Q: A phenylalanine sits in one of the loops of this binding site. What protein is it part of, and what binder are we starting with?

A: It belongs to CheD, a probable bacterial chemoreceptor glutamine deamidase.

Target sequence: MEAVNEKKLPRPGRVRVMVSFAVGVSEYAIKRDPARIITYGLGSCLAIALYSKNNRIGSMAHVMLPVAFDRVDPLKPGKYADTAVSAMLRGMKEKGIRSQDLVAKLAGGAEMFPGSITRRIGARNALSARKTLRFYGIKILSEDIGGDYGRSVEFFLDSGDLQVRTLKGAVIKI

Starting binder, a 70-residue miniprotein with two helices: MRPLRRFRRRADDLLEKYFEDLERITERFERRGKDPGSREEVYRNIERMFRRNRRKYLRIKREYERELRR

Modelled complex:
Amino acid sequence: MEAVNEKKLPRPGRVRVMVSFAVGVSEYAIKRDPARIITYGLGSCLAIALYSKNNRIGSMAHVMLPVAFDRVDPLKPGKYADTAVSAMLRGMKEKGIRSQDLVAKLAGGAEMFPGSITRRIGARNALSARKTLRFYGIKILSEDIGGDYGRSVEFFLDSGDLQVRTLKGAVIKI
Amino acid sequence: MRPLRRFRRRADDLLEKYFEDLERITERFERRGKDPGSREEVYRNIERMFRRNRRKYLRIKREYERELRR
């Protein structure tokens, strides 16, 4: 029985170096170099990436909503910014990585629908992530937030770089 | 208010459909994807999906605004 949204890790030795592991909506993954984590189609959703440089281990979540009011199994912890951070930190702790060993990068949080009923979900996702990361004492090194366009993100675990591709075609590294 | 409730329900349905479509697009290519080149096809399909959903949203919003002008 799966207790969390973490994607199952492939076995070592059968995965080609530099293969990207995809994370879907409301999911998260924790990977160690050599690996990359990719997630597609961030509109108002937010990618939260955590990285330990010394251990070359990282995690990334594709978050839909800013806060969870109730943590009930089978609640998907990756769905909310606050619970996604908590879940990734628990997984990191199980691997011997403490929150003080981590830095963060954020991407996404667009407002795709003008005059929208979304009640600024993109901005609220980013705000919740920042608040939660601050609570845990995790420094945010970089952000690529907002706008009115979609993004896809690839997280490189050898470097901690977060490569952001917009649907307009621009590619930047943060 | 009845028009606002209808608008919100329709927009929520569209958002839910968007997440389902995104999952389907990415799972299909990941299951078939032995080739990193197929990412460009994923990007194009996602862009098309965003454009389609924005168009539907604007239609729903326009209908709501029309109902308010009665």

All structures and effects here come from computation, not experiment. Every mutation is in the binder, and each variant is compared with the parent sequence, the best design so far.

Q: Phe29, in the first helix, has no steady contact with the target. What does F29W do?

A: It is predicted to be damaging. The variant has no reliable binding pose, which the contacts do not explain.

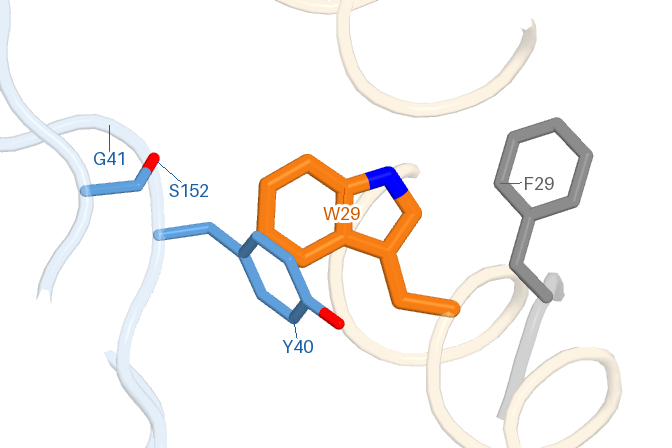
F29W overlaid on the parent pose near target Tyr40 and Gly41, with the old side chain gray, the new one orange and target residues blue. Each close-up shows one of several predicted models, with close polar atoms joined by dashes; the text goes by what most predictions agree on, which may be fewer bonds.

Q: In the second helix, Arg39 hydrogen-bonds to target Ser20, touches Ile38 and forms a salt bridge with Glu154. And R39E?

A: The reversal is predicted to be damaging. No clear pose emerges, perhaps because glutamate would repel Glu154.

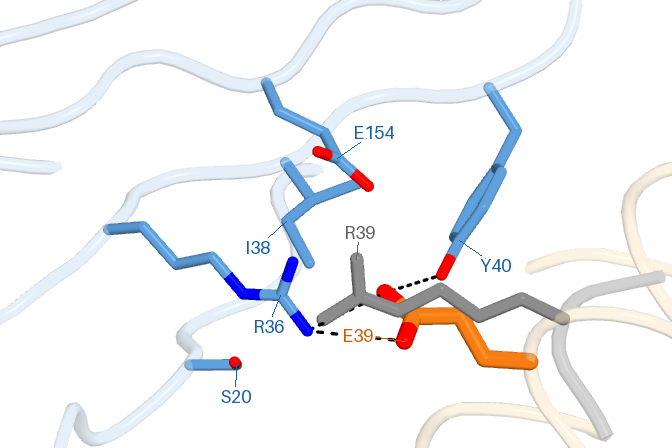
R39E near target Ser20, Ile38 and Glu154.

Q: What about I46M, where the isoleucine rests on target Tyr40, Gly41 and Leu167?

A: The prediction is damaging, with placement uncertain. Methionine may be too long for a spot so near the target backbone.

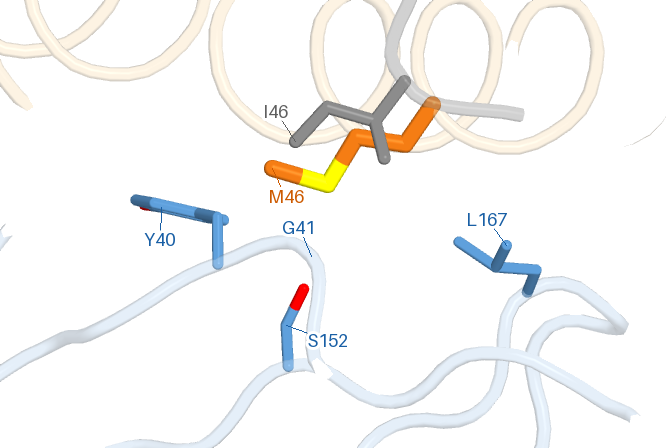
I46M with target Tyr40, Gly41 and Leu167.

Q: Arg54 grazes target Met112, Phe113 and Pro114, while Tyr57 lies against Phe113. How does R54L with Y57F fare?

A: Together they are predicted to be damaging. The pose is unresolved, and either lost polar group could be responsible.

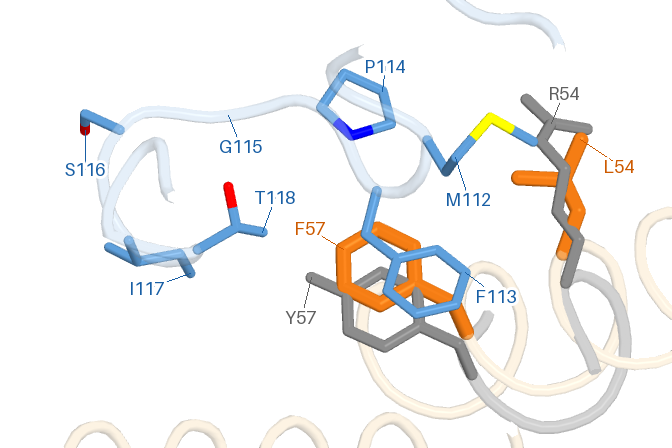
R54L and Y57F beside target Met112, Phe113 and Pro114.

Q: And R39F with Y57I, replacing the arginine paired with target Glu154 and the tyrosine on Phe113?

A: This pair is also predicted to be damaging, with no dependable pose. Losing the salt bridge or the ring contact might explain it.

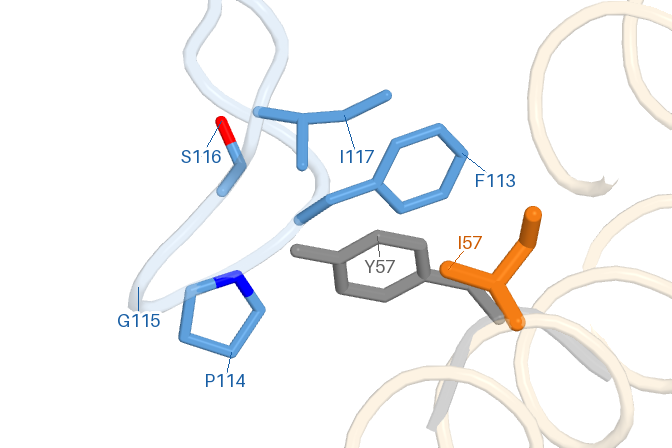
Y57I overlaid on the parent pose near target Phe113 and Pro114.

Q: Lys61 only brushes target Pro114. What happens with K61Q?

A: It is predicted to be damaging. Losing a credible pose over so marginal a contact suggests the starting interface is fragile.

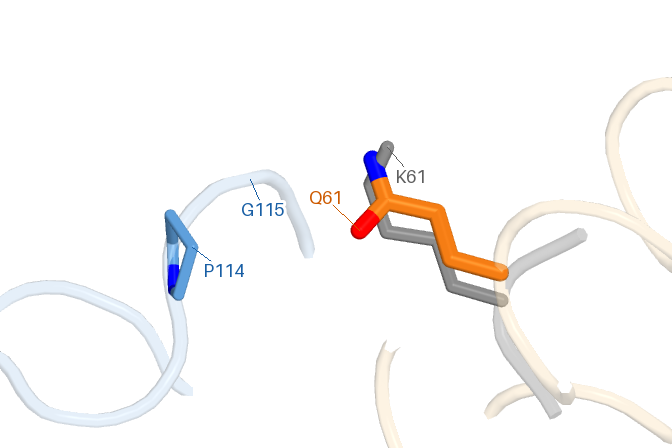
K61Q near target Pro114 and Gly115.

Q: Neither Leu15 in the first helix nor Lys34 in the connecting loop touches the target consistently. What of L15Q with K34A?

A: This is predicted to be strongly advantageous and becomes the parent sequence. Gln15 hydrogen-bonds to target Ser44 and meets Phe113 and Ile121, while Ala34 settles against Ser20, Phe21 and Ala22. Binder Asp12 also gains a hydrogen bond to target Ser116. The amide and the small loop residue may anchor opposite ends of the interface, though their shares cannot be separated.

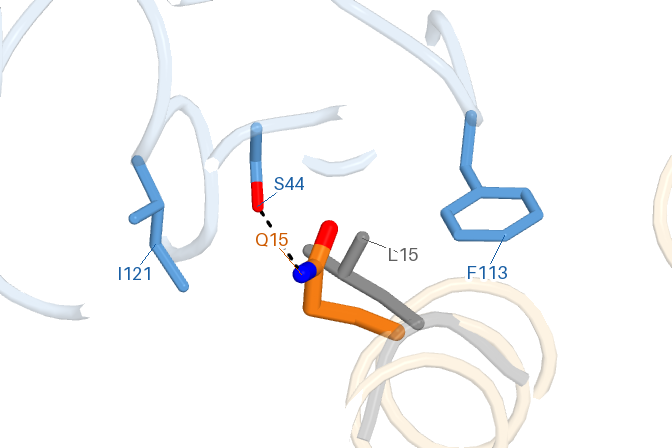
L15Q, with the old binder overlaid on the new pose, beside target Ser44, Phe113 and Ile121.

Q: Leu22 sits against target Val25 and Gly41. What does L22E bring?

A: A severely damaging effect is predicted. Glutamate keeps both contacts and hydrogen-bonds to target His62, but that probably cannot repay the cost of burying a charge.

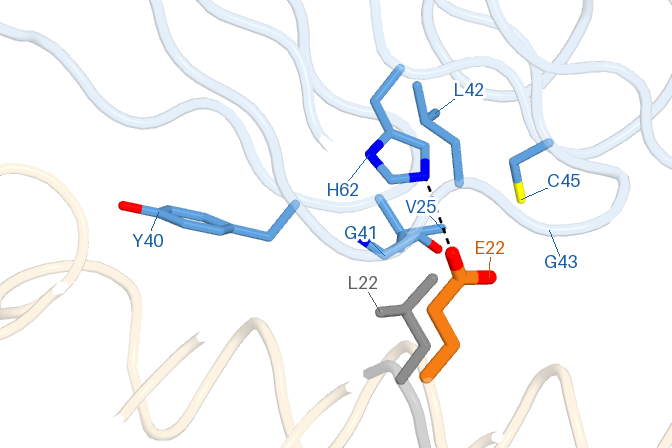
L22E among target Val25, Gly41 and His62.

Q: Tyr43 contacts target Tyr40, Ser152 and Arg165. How does Y43R compare?

A: It is predicted to be advantageous and joins the parent sequence. Arginine keeps only the Tyr40 contact, but binder Phe29 now reaches target Ala22 and Tyr40, and binder Glu23 reaches Met64. Removing the ring may let the first helix seat better.

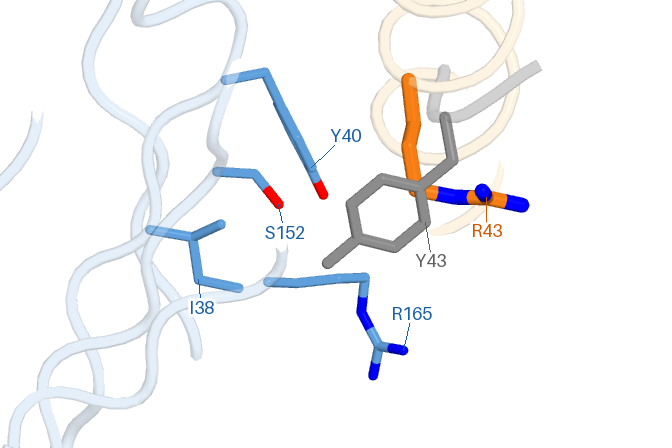
Y43R with target Tyr40, Ser152 and Arg165.

Q: Pro3 makes no lasting contact, while Gln15 engages target Ser44, Phe113 and Ile121. What about P3A with Q15L?

A: The combination is predicted to be highly damaging, and the pose becomes uncertain. Leucine cannot hydrogen-bond to Ser44, the likelier cause, although P3A may contribute.

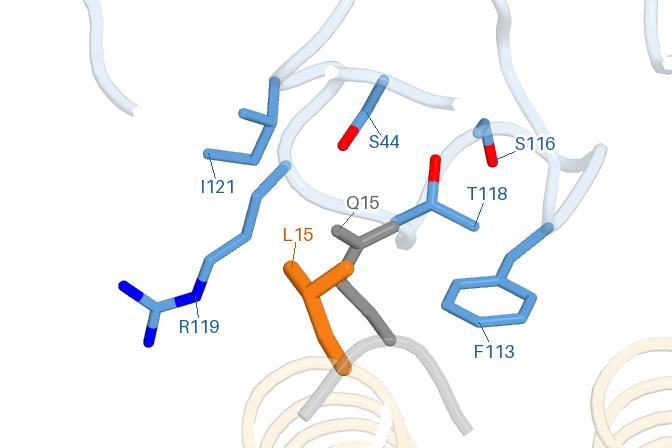
Q15L near target Ser44, Phe113 and Ile121.

Q: Ile46 now rests on target Gly41 alone. And I46K?

A: Lysine is predicted to be very damaging, leaving no trustworthy pose. Like methionine it is long and flexible, and it adds a charge where space seems tight.

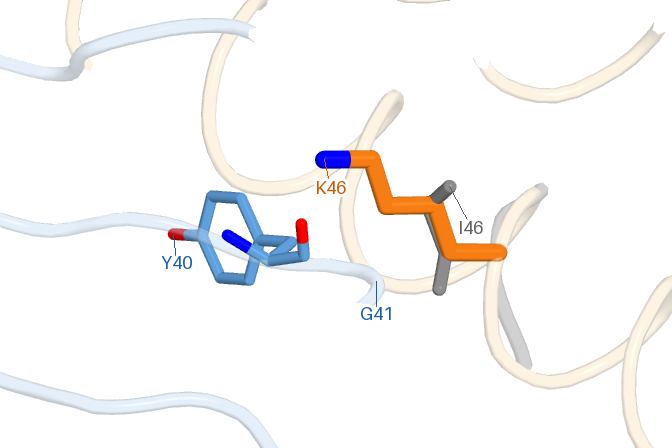
I46K overlaid on the parent pose by target Tyr40 and Gly41.

Q: With Phe29 on target Ala22 and Tyr40, and Ile46 on Gly41, what do F29W and I46V do?

A: They are predicted to be tolerated, with no real change, so the parent sequence stays. Tryptophan keeps its partners and adds target Thr39. Valine still meets Gly41, suggesting that a compact, branched side chain suffices.

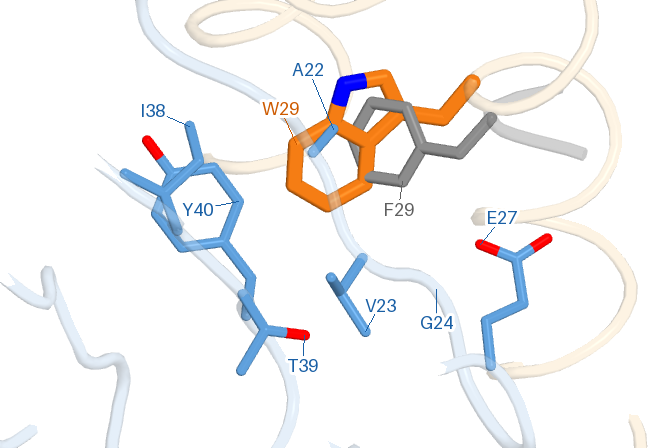
F29W with target Ala22, Thr39 and Tyr40.

Q: Glu23 touches target Val25 and Met64. What about E23I?

A: It is predicted to be tolerated but is not kept. Isoleucine retains Val25 and loses Met64, so the charge appears dispensable.

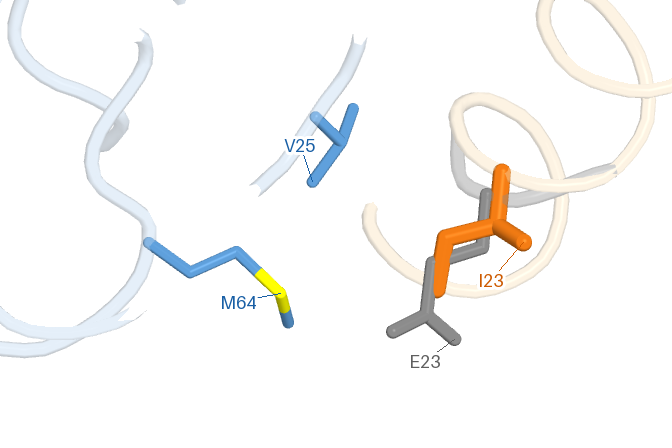
E23I beside target Val25 and Met64.

Q: Suppose F29W, at target Ala22 and Tyr40, comes with E47R, where the glutamate touches Leu167?

A: The pair is predicted to be neutral and is not adopted. Both keep their contacts; position 47 probably touches Leu167 through its carbon chain, whichever charge it carries.

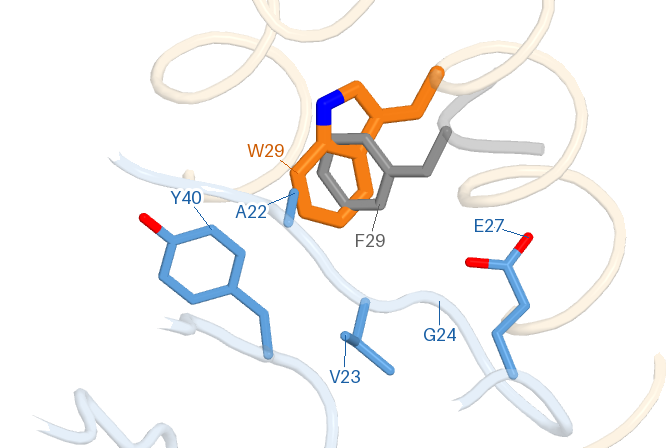
F29W near target Ala22, Gly24 and Tyr40.

Q: And F29W alone, replacing the ring on target Ala22 and Tyr40?

A: It is predicted to be tolerated, leaving the parent sequence unchanged. Either ring covers the same residues. Its damaging effect in the starting binder may reflect that design's fragility more than a lack of room.

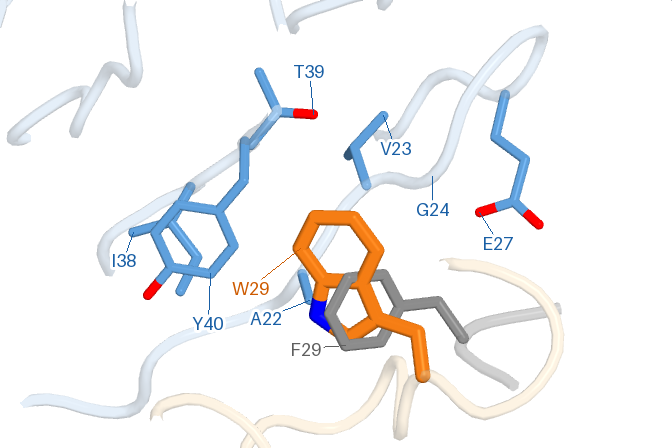
F29W against target Ala22, Ile38 and Tyr40.

Q: Phe7 touches target Gly115, and Glu30 lies against the like-charged Glu27. What follows from F7A with E30L?

A: They are predicted to be badly damaging. Leu30 touches target Ala22, Ala7 loses contact, and the hydrogen bonds from binder Asp12 to Ser116 and Gln15 to Ser44 disappear. The first helix may be loosening, but neither mutation can be blamed individually.

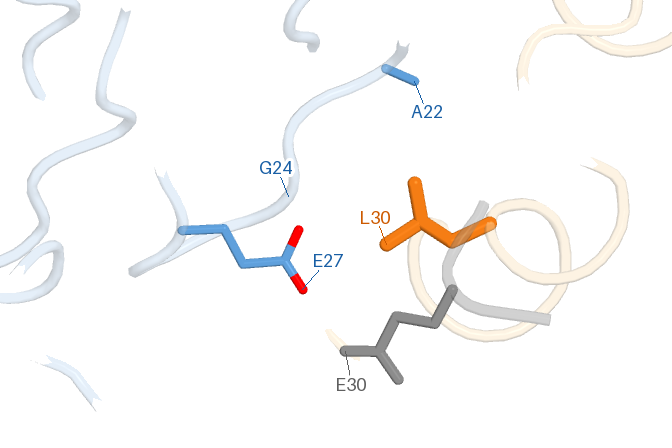
E30L, with the old binder overlaid on the new pose, near target Ala22, Gly24 and Glu27.

Q: Val42 scarcely reaches target Tyr40, and Asn53 contacts Phe113. How about V42T with N53L?

A: This variant is predicted to be advantageous and becomes the parent sequence. Thr42 lies against Tyr40 and Leu53 against Phe113, while binder Leu22, Phe29 and Glu30 gain contacts with target His62, Ile38 and Val23, respectively. Leucine plausibly suits both the aromatic partner and the helix better than asparagine, though the credit belongs to the pair.

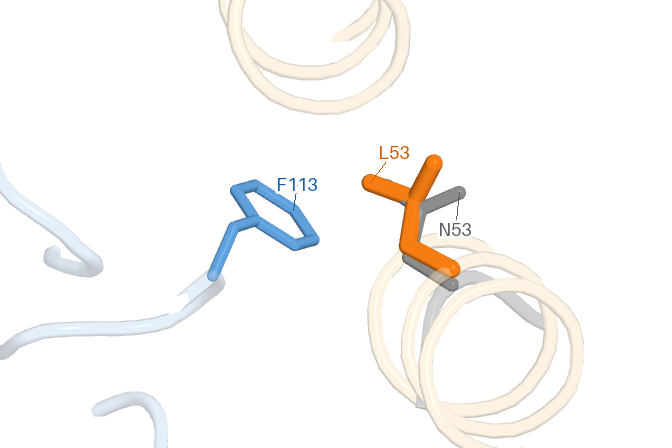
N53L next to target Phe113.

Q: Phe19 spans target Met64, Leu65 and Ile121. What does F19I do?

A: It is predicted to be severely damaging. Isoleucine keeps only Met64, and binder Gln15, Leu22 and Glu23 each lose a contact. It probably lacks the reach to cover this hydrophobic patch.

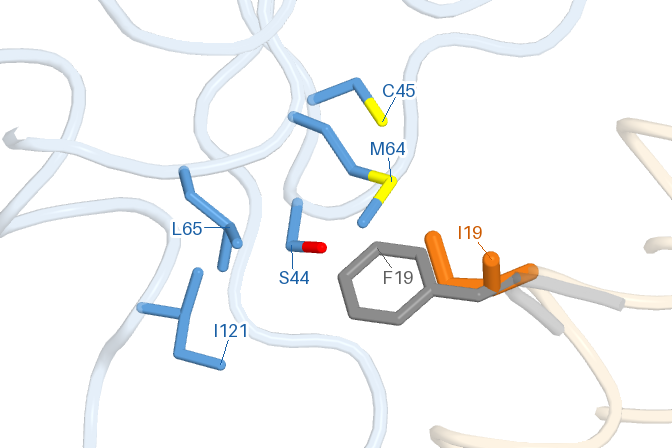
F19I with target Met64, Leu65 and Ile121.

Q: Which design comes out best?

A: The one carrying L15Q, K34A, V42T, Y43R and N53L. Its predicted binding is far better than the starting binder's, with a confidently modelled interface.

Final sequence: MRPLRRFRRRADDLQEKYFEDLERITERFERRGADPGSREETRRNIERMFRRLRRKYLRIKREYERELRR

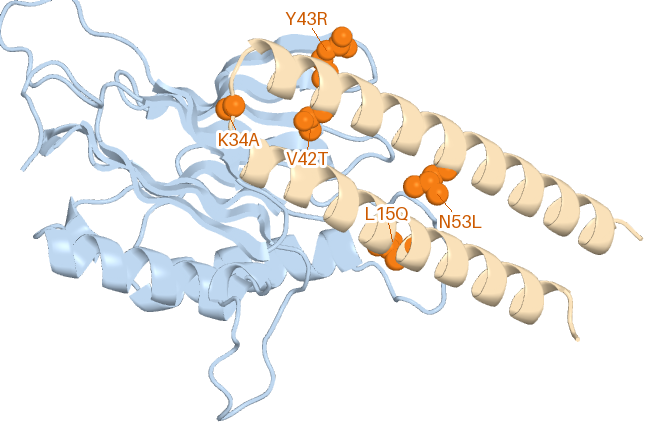
The final complex, with the target pale blue, the binder pale orange and the changed side chains as orange spheres.

Q: What does this target want from a binder?

A: The predictions favor a hydrophobic center with well-placed polar anchors. Along the first helix, that means glutamine at 15 for target Ser44, a large aromatic at 19 for Met64, Leu65 and Ile121, leucine at 22 against Val25, and either phenylalanine or tryptophan at 29. Binder Tyr18 hydrogen-bonds to the backbone of target Gly41 and Gly43, which binder Phe50 also covers, though neither is varied here.

The favored design also has alanine at 34 in the loop, Thr42 and Arg43 against target Tyr40, a compact branched residue at 46, and Leu53 and Tyr57 on target Phe113. Positions 23 and 47 look permissive. The predictions argue against a charge at 22, long side chains at 46, shrinking 19, reversing the charge at 39, and changes that cost the first helix its hydrogen bonds.